Biochemist: The target is a bacterial DUF1905 domain-containing protein, and the binder is a nanobody. Each chain is numbered sequentially from its first residue.
Target: MKEPGINYQFSAKVCHHSSSPEMPGWMLVLLPKKLSFEIRKLFKELEEGWGRMKVIAQIGKSEWRTAIWFDTKQGTYLLPIKAEIRKKEQIVKDQVVNIVIMINI
Starting binder: QVQLQESGGGLVQAGGSLRLSCKASGITGIILRMTWYRQAPGKERELVALINAYGYALTVDSVKGRFTISRDNVQNTVYLEMNNLKPEDTAVYYCNAKASSNNQRYWGQGTQVTVSS

Computed backbone of the complex, before any changes:
């Protein structure tokens, strides 16, 4: 029996983010704004420092423990997609991917 | 000792209404989230509705518009108002509470809801 939680499914474009030209960037997706607002409204008490919320993420056949972070400038949660997952699922910048996240409530 | 007591279940004809209650006792601190689950015979337990300490609520699509969750923080009680009941709503309904003091989840023993056609 699966642990009680709530799943959210969305599609998002994979973006590259770098804080400076000299630093390696991050590959991530933005959760849709409406979904981000709903998640934060319902589950804000699960946020740790820096707006971090633990999730289990799934893309294609890959499922992994990770986190989303609320970015106040964007008004959305960000989900980084680590290199291991991008390699396995053949994910590149600007690709639209279908993502499921599970929040343990 | 922490206890959750569900009540309000029973037999009702399709189209009818029931109000389930779940009273939490023995919990220190604030109840962060109260959740209703249900389990029909031969099926896995599923989420029905939840409400957090701020009063924000979620209901699943299958019951949206028919079920309403609310809470009374003074009495540490959560309610599930079920309207326009259908035979597929037949299940044992369980409440679950998550307390601030230890972040533990507590389960009630369940209350049977049976909806006849």
């Amino acid at each position: 029996m699966k642990e009680p939680g709530i799943n959210y499914q969305f599609s998002a474009k994979v973006c590259h983010h770098s804080s400076s030209p000299e630093m390696p960037g991050w590959m991530l997706v933005l959760l849709p704004k409406k979904l981000s607002f709903e998640i934060r409204k319902l589950f804000k008490e699960l946020e740790e420092g820096w707006g971090r919320m633990k999730v289990i993420a799934q893309i294609g056949k890959s499922e992994w423990r990770t986190a989303i972070w609320f970015d106040t400038k964007q008004g959305t949660y960000l989900l980084p997609i680590k290199a291991e997952i991008r390699k396995k699922e053949q994910i590149v910048k600007d690709q639209v991917v279908n993502i499921v996240i599970m929040i343990n409530i | 000792q922490v206890q959750l007591q569900e009540s309000g279940g029973g037999l009702v004809q399709a189209g009818g209404s029931l109000r389930l209650s779940c009273k939490a006792s023995g919990i220190t601190g604030i109840i962060l989230r109260m959740t209703w689950y249900r389990q029909a015979p031969g099926k896995e337990r599923e989420l029905v509705a939840l409400i957090n300490a701020y009063g924000y609520a979620l209901t699943v699509d299958s019951v949206k518009g028919r079920f309403t969750i609310s809470r009374d923080n003074v009495q540490n009680t959560v309610y599930l108002e079920m309207n326009n009941l259908k035979p597929e709503d037949t299940a044992v309904y369980y409440c679950n509470a998550k307390a601030s003091s230890n972040n533990q989840r507590y389960w009630g023993q369940g209350t049977q809801v049976t909806v006849s056609s």

Structural biologist: Every structure and every verdict here is computed; none has been tested at the bench, so whether any of these designs really binds is unknown.

Biochemist: Start with R33S in CDR1, Y56G and L58I in CDR2, and K98R in CDR3. Does this variant bind the target more tightly than the starting design does?

Structural biologist: No, it is predicted to bind far less tightly, so the start remains the running best. There, R33 hydrogen-bonds to the backbone of the target's L42, packs against F43 and I105, and forms a salt bridge with E45. Y56 lies on the target's K41, L58 on I6 and L42, and K98 only grazes L46 and I105. The variant's pose is too uncertain to read new contacts. S33 and G56 both remove side-chain bulk, which may be part of the problem, but four mutations came together.

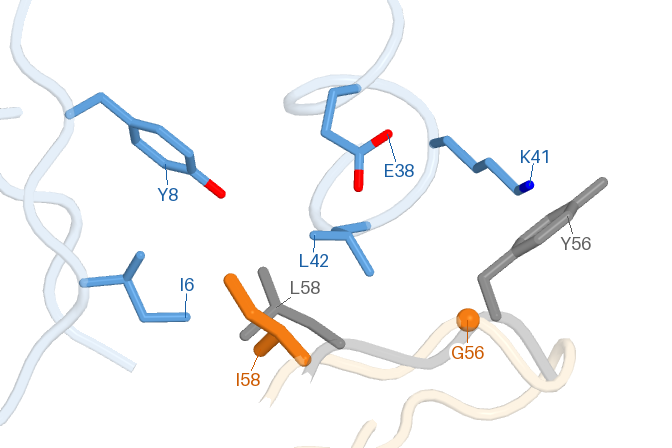
Close-up of L58I and Y56G, with the old side chains gray, the new ones orange, and the target's I6, Y8, E38, K41 and L42 blue. Dashes in these pictures mark polar contacts in a single prediction; the text counts only contacts that most of the models share.

Biochemist: Next, two CDR2 mutations on the same starting design: Y54H and Y56N. Would they be considered an affinity-maturing change?

Structural biologist: No, predicted affinity stays about flat, and the running best is unchanged. Position 54 has no lasting contact with the target before or after. N56 still packs on the target's K41, as Y56 did, and framework residue L47 gains packing on I105. Keeping the K41 contact may be why losing the aromatic ring costs so little.

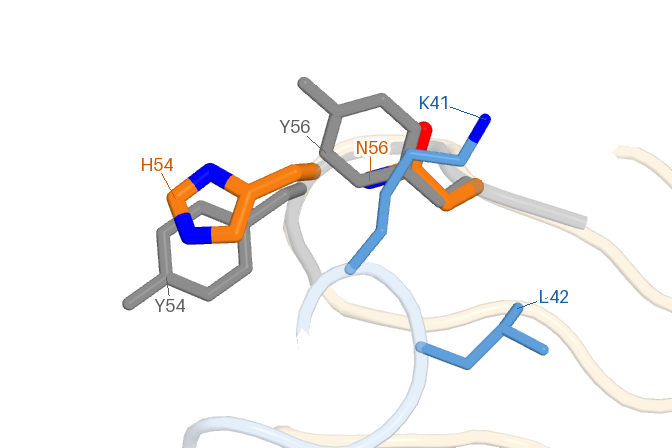
Close-up of Y56N and Y54H, with the target's K41 and L42.

Biochemist: What would you expect if R33M in CDR1 and N52S in CDR2 were applied to the binder and then tested against the target?

Structural biologist: Expect weaker binding, according to the prediction; the starting design stays in front. R33 has the contacts with L42, F43, E45 and I105 already described, while N52 hydrogen-bonds to the backbone of the target's K41 and L42. Neither replacement can be placed reliably. The shorter S52 may hold that backbone less well, though the pair doesn't separate its effect from that of M33.

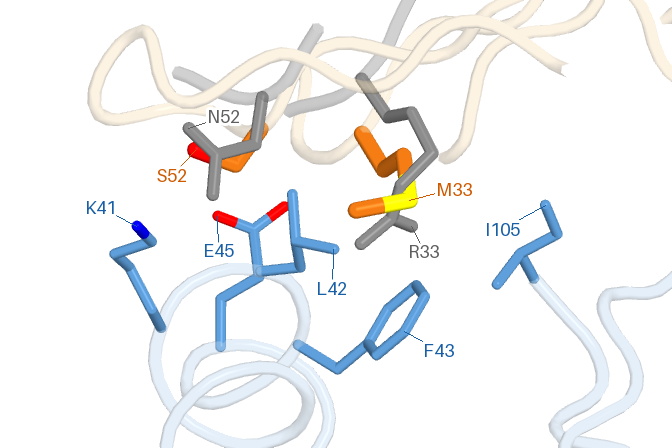
Close-up of R33M and N52S, with the target's K41, L42, F43, E45 and I105.

Biochemist: Now R33N in CDR1, Y56L and L58N in CDR2, and R105N in CDR3. Where does this variant land relative to the running best?

Structural biologist: Far below it, by prediction, and it is dropped. In the starting design, R105 forms a salt bridge with the target's E3 and hydrogen-bonds to N104 and to the backbone of I105. Those contacts, and the ones at 33, 56 and 58, can't be traced in the variant because its docking is unreliable. Short, polar N58 probably suits the target's greasy I6 and L42 poorly, but it is one suspect among four.

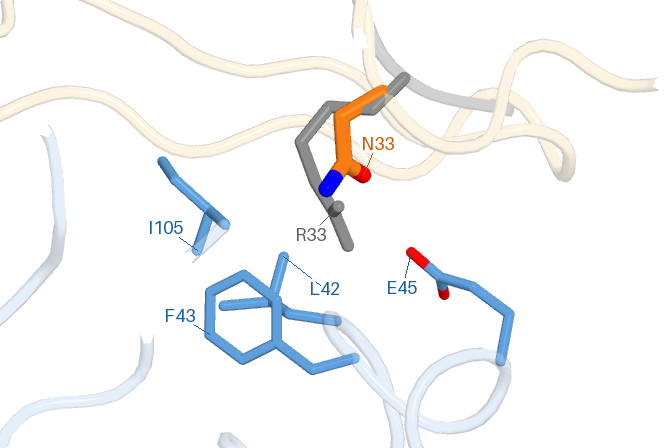
Close-up of R33N, the variant laid onto the earlier design's pose, with the target's L42, F43, E45 and I105.

Biochemist: Y56K and L58M, both in CDR2. Does that variant bind the target more tightly than the running best does?

Structural biologist: No, far less tightly in the model, so the start still leads. Y56 had packed on the target's K41 and L58 on I6 and L42; afterwards there is no dependable arrangement to compare. K56 sets a positive charge near the positive K41, a likely source of repulsion. L58M can't be cleared, since it was never tried alone.

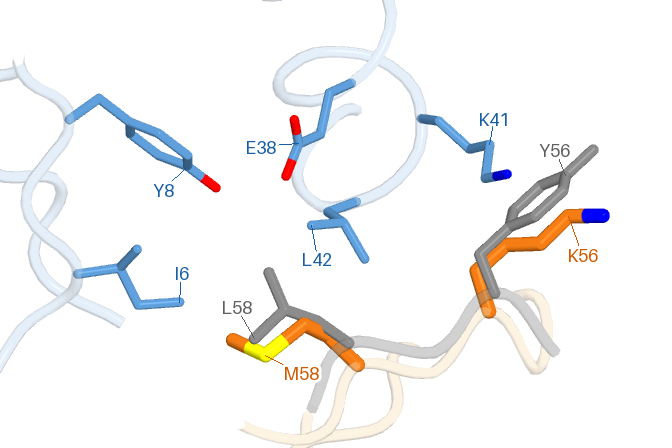
Close-up of L58M and Y56K, with the target's I6, Y8, E38, K41 and L42.

Biochemist: Would R33Y in CDR1, L50F and L58D in CDR2, and R105Q in CDR3 together be considered an affinity-maturing change?

Structural biologist: No, they are predicted to erode affinity severely, and the running best stands. L50 packs on the target's F43 at the outset, and the other three positions have the contacts already given. None of the four new side chains has a trustworthy position. D58 would bring a negative charge towards the target's E38, also negative, which probably hurts; the shares of the other three are unknown.

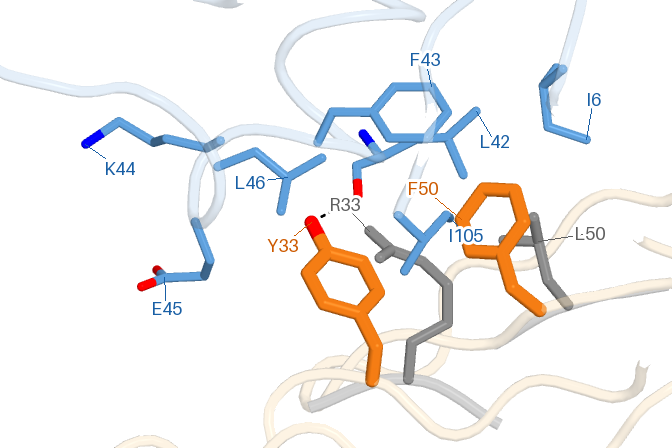
Close-up of R33Y and L50F, with the target's I6, L42, F43, K44, E45, L46 and I105.

Biochemist: What would you expect from R33I in CDR1 with L58K in CDR2, again on the starting design?

Structural biologist: Expect stronger binding, the prediction says, and this variant becomes the running best. I33 keeps packing on the target's F43 but gives up R33's hydrogen bond, its salt bridge with E45 and its packing on I105. K58 still covers I6 and L42, and adds packing and a salt bridge with E38. Elsewhere, Y37 hydrogen-bonds to the backbone of I105, L50 reaches L42, and Y54 packs on E45. The opposite charges of K58 and E38 offer a plausible reason, but the two mutations aren't separated.

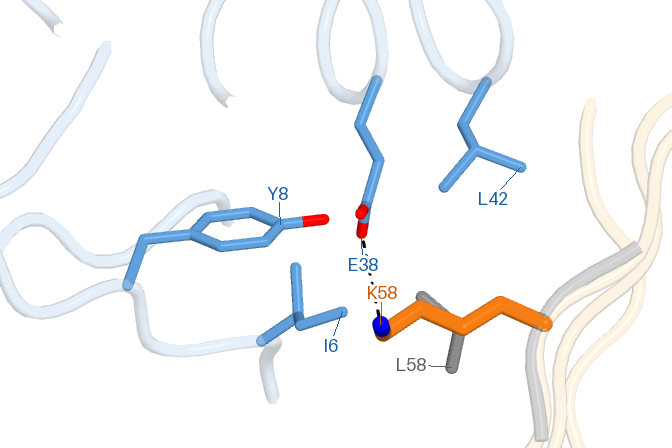
Close-up of L58K, with the target's I6, Y8, E38 and L42.

Biochemist: On that new design, take L32I in CDR1 and R105Y in CDR3. Where does the variant land?

Structural biologist: Below the running best, by prediction, so it isn't kept. I32 packs on the target's E45, where L32 only brushed E45 and L46. R105 had hydrogen-bonded to N104 and to the backbone of I105 while packing on I105; Y105 makes only slight contact with I105. I33 gains I105 and L47 gains G5, but Y37 and K98 lose hydrogen bonds to the backbones of I105 and N104, and L50 loses L42. The lost polar contacts may outweigh the new packing.

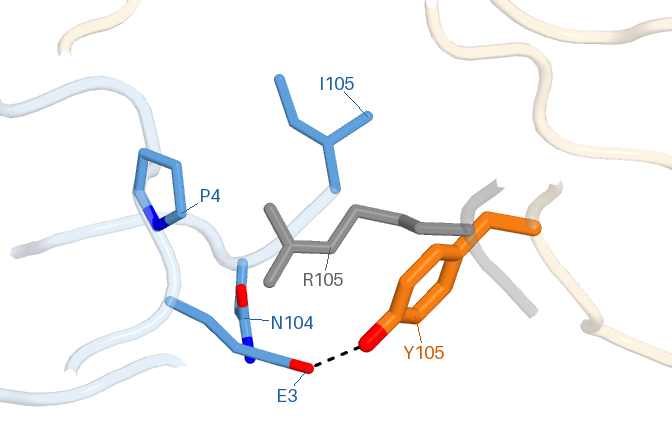
Close-up of R105Y, with the target's E3, P4, N104 and I105.

Biochemist: I33L in CDR1, N52D and Y56D in CDR2, and R105E in CDR3. Does this variant bind more tightly than the running best does?

Structural biologist: No, far less tightly, as modelled, and the running best holds. I33 had packed on the target's F43, N52 had bonded to the backbone of K41 and L42, Y56 had covered K41, and R105 had held N104 and I105. The variant gives no reliable view of their replacements. E105 reverses the charge in a region where the target has the negative E3, so repulsion is possible, but with four mutations that remains a guess.

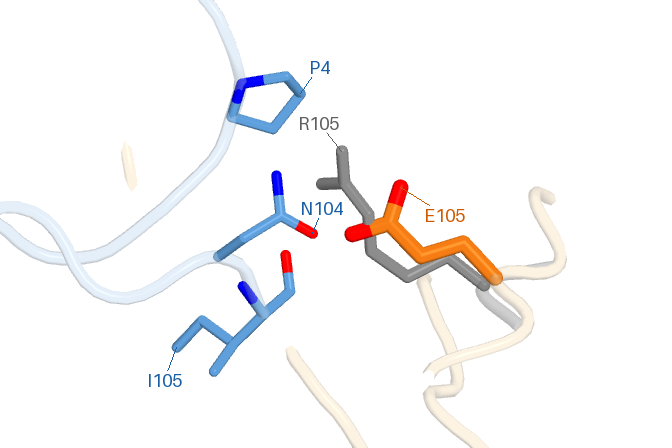
Close-up of R105E, the variant laid onto the earlier design's pose, with the target's P4, N104 and I105.

Biochemist: Would A53K and Y54H in CDR2, plus K98R and N103F in CDR3, be considered an affinity-maturing change?

Structural biologist: Yes, they are predicted to mature affinity, and all four carry forward in the new running best. A53 had no lasting contact; K53 packs on the target's E45 and forms a salt bridge with it. H54 only skims E45, whereas Y54 had packed and hydrogen-bonded there. R98 keeps K98's packing on L46 and its hydrogen bond to the backbone of N104, and adds packing on I105. F103 packs on L46, which N103 barely met. Y37's hydrogen bond to I105 and L50's packing on L42 disappear. Opposite charges at K53 and E45 probably help, though the group can't be credited residue by residue.

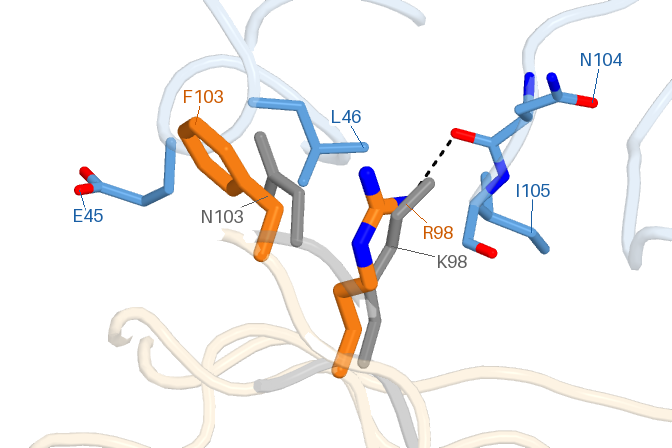
Close-up of K98R and N103F, with the target's E45, L46, N104 and I105.

Biochemist: On this design, what would you expect from L50Y, Y56L and K58R in CDR2 with F103L in CDR3?

Structural biologist: Expect much weaker binding, by the prediction; the variant is set aside. Y50 actually touches more of the target, adding I6, L42 and I105 to L50's F43. L56 still packs on K41. R58 keeps the salt bridge with E38 and the packing on L42, but loses I6 and sits close to the like-charged K41. L103 only skims E45 and L46, where F103 had packed on L46. That nearby like charge may contribute, but the contacts don't settle which mutation matters most.

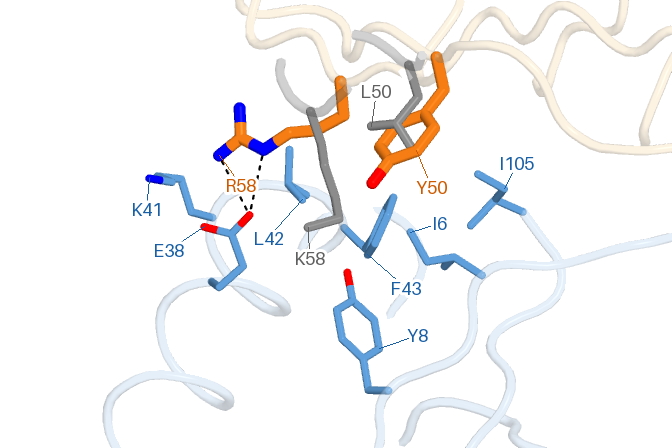
Close-up of L50Y and K58R, with the target's I6, Y8, E38, K41, L42, F43 and I105.

Biochemist: I33R in CDR1, with L50T, Y56D and A57V in CDR2. Where does that variant land relative to the running best?

Structural biologist: Below it, the model suggests, so the running best stays. R33 recovers the hydrogen bond to L42's backbone, the packing on F43 and I105, and the salt bridge with the target's E45; I33 had packed on F43 and L46. T50 packs on I105 instead of F43. D56 adds a salt bridge to the packing on K41, and position 57 merely grazes L42 throughout. L47 gains G5, but K53 loses both its contacts with E45, and R98 loses L46. R33 and K53 are both positive, so they may compete for E45.

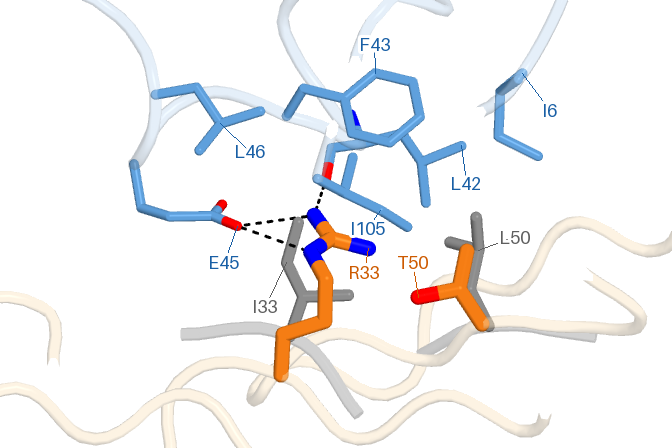
Close-up of I33R and L50T, with the target's I6, L42, F43, E45, L46 and I105.

Biochemist: Y56N and K58L in CDR2, with N102G in CDR3. Does this variant bind more tightly than the running best does?

Structural biologist: No, about as tightly, by prediction, and the running best is unchanged. N56 keeps the packing on the target's K41. L58 keeps L42 but loses I6 and the salt bridge with E38. Position 102 has no lasting contact either way. H54 gains a hydrogen bond to E45, and R105 a salt bridge with E3, which may offset the charge pair lost at 58.

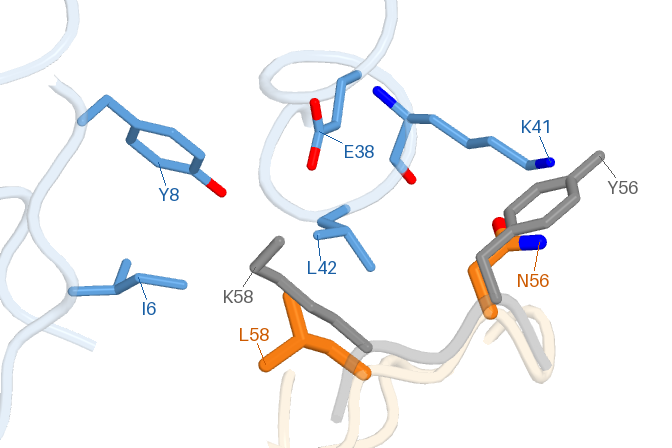
Close-up of K58L and Y56N, with the target's I6, Y8, E38, K41 and L42.

Biochemist: Would T28I in CDR1 with Y56N in CDR2 be considered an affinity-maturing change?

Structural biologist: No, predicted affinity stays roughly flat, and nothing is carried forward. Position 28 makes no lasting contact with either side chain, and N56 again packs on the target's K41 as Y56 does. With the contacts preserved, a neutral result is unsurprising.

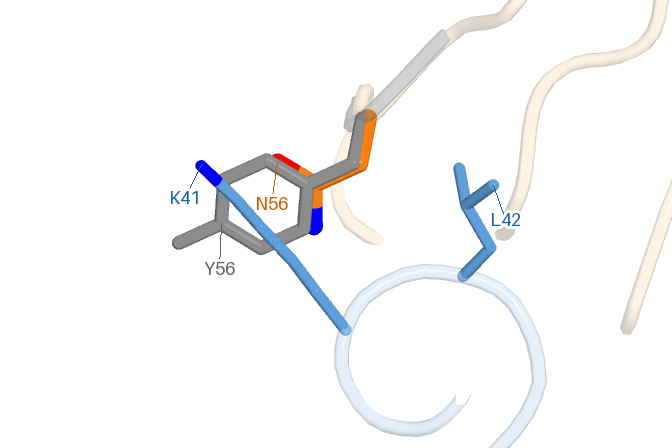
Close-up of Y56N, with the target's K41 and L42.

Biochemist: What would you expect from L32V in CDR1 with L50F, Y56W and K58R in CDR2?

Structural biologist: Expect weaker binding, on the prediction, with the running best kept. V32 still packs on the target's E45 and W56 on K41. F50 spreads from F43 to I6, L42 and I105. R58 keeps E38 and L42 but loses I6. E44 gains packing on K2, and H54 a hydrogen bond to E45. The contacts alone don't explain the decline.

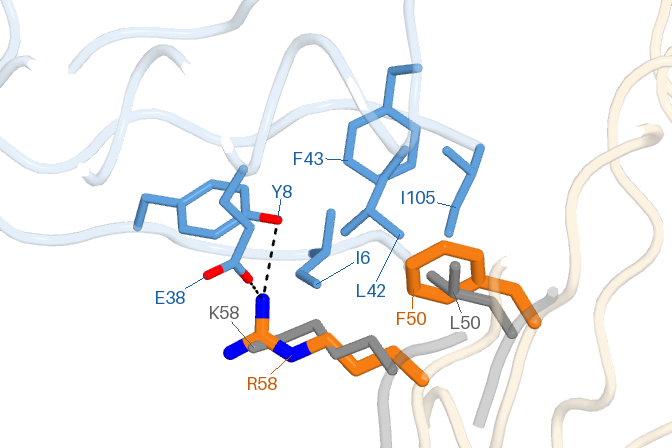
Close-up of L50F and K58R, with the target's I6, Y8, E38, L42, F43 and I105.

Biochemist: L50R in CDR2 and N96I in CDR3: where does that variant land?

Structural biologist: Far below the running best, by prediction, so it is rejected. L50 had packed on the target's F43, while N96 had no lasting contact. The new complex can't be placed with confidence. A charged R50 is probably a poor match for greasy F43, although N96I could also contribute.

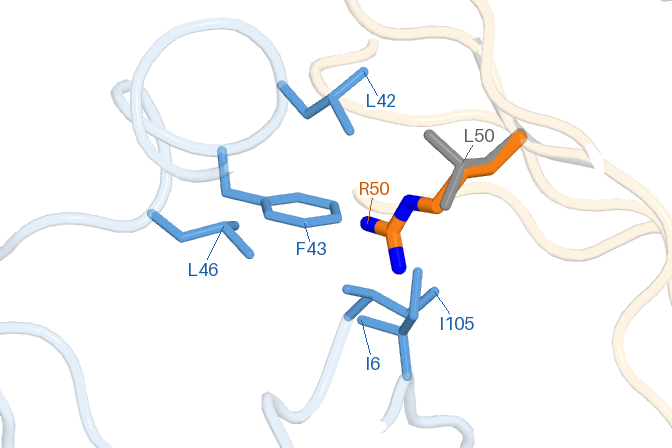
Close-up of L50R, the variant laid onto the earlier design's pose, with the target's I6, L42, F43, L46 and I105.

Biochemist: Now K58L in CDR2 and N102G in CDR3, without Y56N. Does the variant bind more tightly than the running best does?

Structural biologist: No, about equally tightly in the prediction, and the running best remains. L58 keeps packing on the target's I6 and L42 but loses the salt bridge with E38. Position 102 still has no lasting contact. R45 gains packing on M1, and R105 gains packing and a salt bridge with E3. That new charge pair may compensate for the lost one. Since adding Y56N to this pair also gave a level result, Y56N looks close to neutral here.

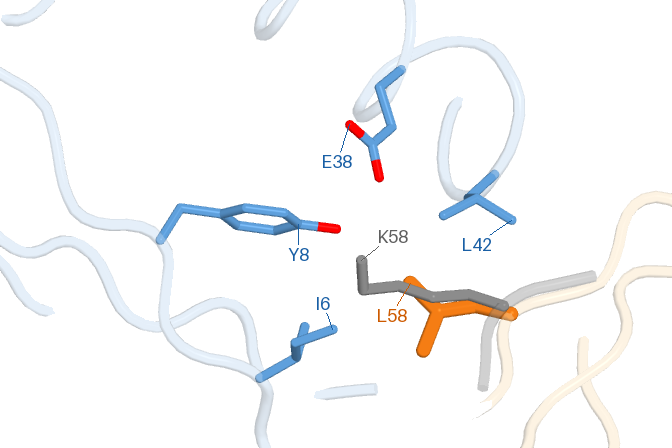
Close-up of K58L, with the target's I6, Y8, E38 and L42.

Biochemist: Last, L32Y in CDR1, Y56E in CDR2 and R105L in CDR3. Would these be considered an affinity-maturing change?

Structural biologist: Yes, the prediction has them maturing affinity, and the variant becomes the running best. Y32 packs on the target's L46 as well as E45, and E56 keeps the packing on K41. L105 gives up R105's hydrogen bond to I105's backbone but packs on P4, N104 and I105. I33 trades L46 for I105, while Y37 gains packing on I105 and a hydrogen bond to its backbone. K53 loses its salt bridge with E45, and F103 its packing on L46. Nonpolar L105 probably suits P4 and I105, but its share of the gain isn't isolated.

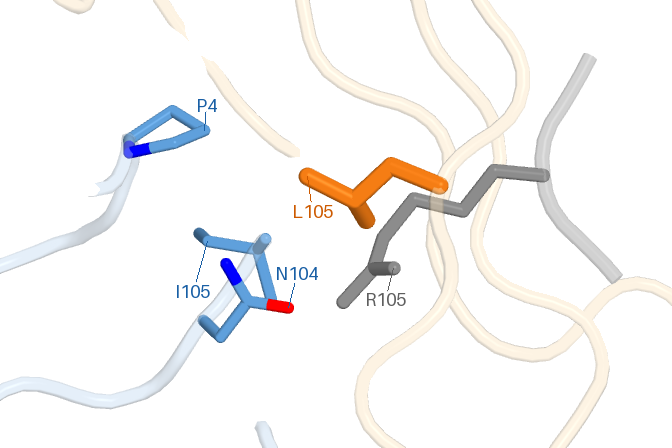
Close-up of R105L, with the target's P4, N104 and I105.

Biochemist: Which design finishes as the overall best?

Structural biologist: That last variant, predicted to be far better than the starting design. It carries L32Y, R33I, A53K, Y54H, Y56E, L58K, K98R, N103F and R105L.
Final binder: QVQLQESGGGLVQAGGSLRLSCKASGITGIIYIMTWYRQAPGKERELVALINKHGEAKTVDSVKGRFTISRDNVQNTVYLEMNNLKPEDTAVYYCNARASSNFQLYWGQGTQVTVSS

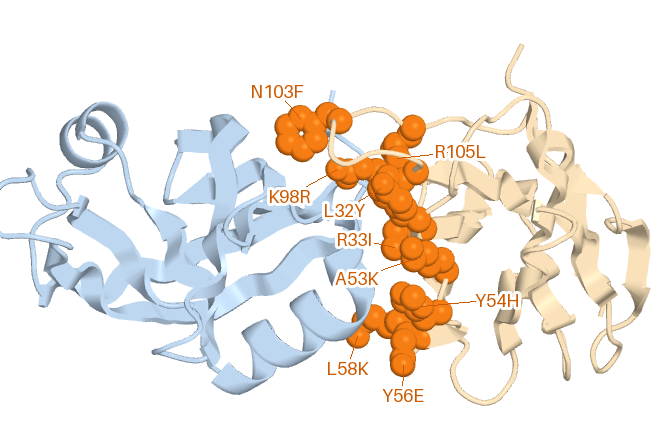
The whole final complex, with the target pale blue, the binder pale orange, and the side chains that differ from the start shown as orange spheres.

Biochemist: So what does this target want from a binder?

Structural biologist: The predictions favor a nonpolar centre with polar contacts around it. Keep L50, which packs on the target's L42, F43 and I105: every variant that replaced it scored worse, even when a larger ring touched more residues, though other mutations were always present. I33 packs on F43 and I105, and the variants with S, N, Y, M or L there, or with R restored, all fell behind, again never as single changes.

In CDR3, L105 covers P4, N104 and I105, while F103 packs on K54, V55, I56, R65 and N104. Variants with N, Q, E or Y at 105 did worse, so a compact nonpolar side chain looks the better choice. Y32 on E45 and L46 belongs to the best design, while those with I or V there lost ground.

For polar contacts, keep N52, whose side chain hydrogen-bonds to the backbone of K41 and L42; both variants that changed it declined. R98 does the same for the backbone of N104 while packing on L46. Near the target's acidic E38 and E45, the long, positive side chains of K58 and K53 fit well, but K58L was neutral alongside N102G, so the E38 salt bridge seems helpful rather than essential. Avoid an acid at 58.

Position 56 is more forgiving: it needs to rest on K41, and Y, N and E are all tolerated. A lysine there is a risk. Above all, don't just count contacts: several variants gained some and were still predicted to bind less well.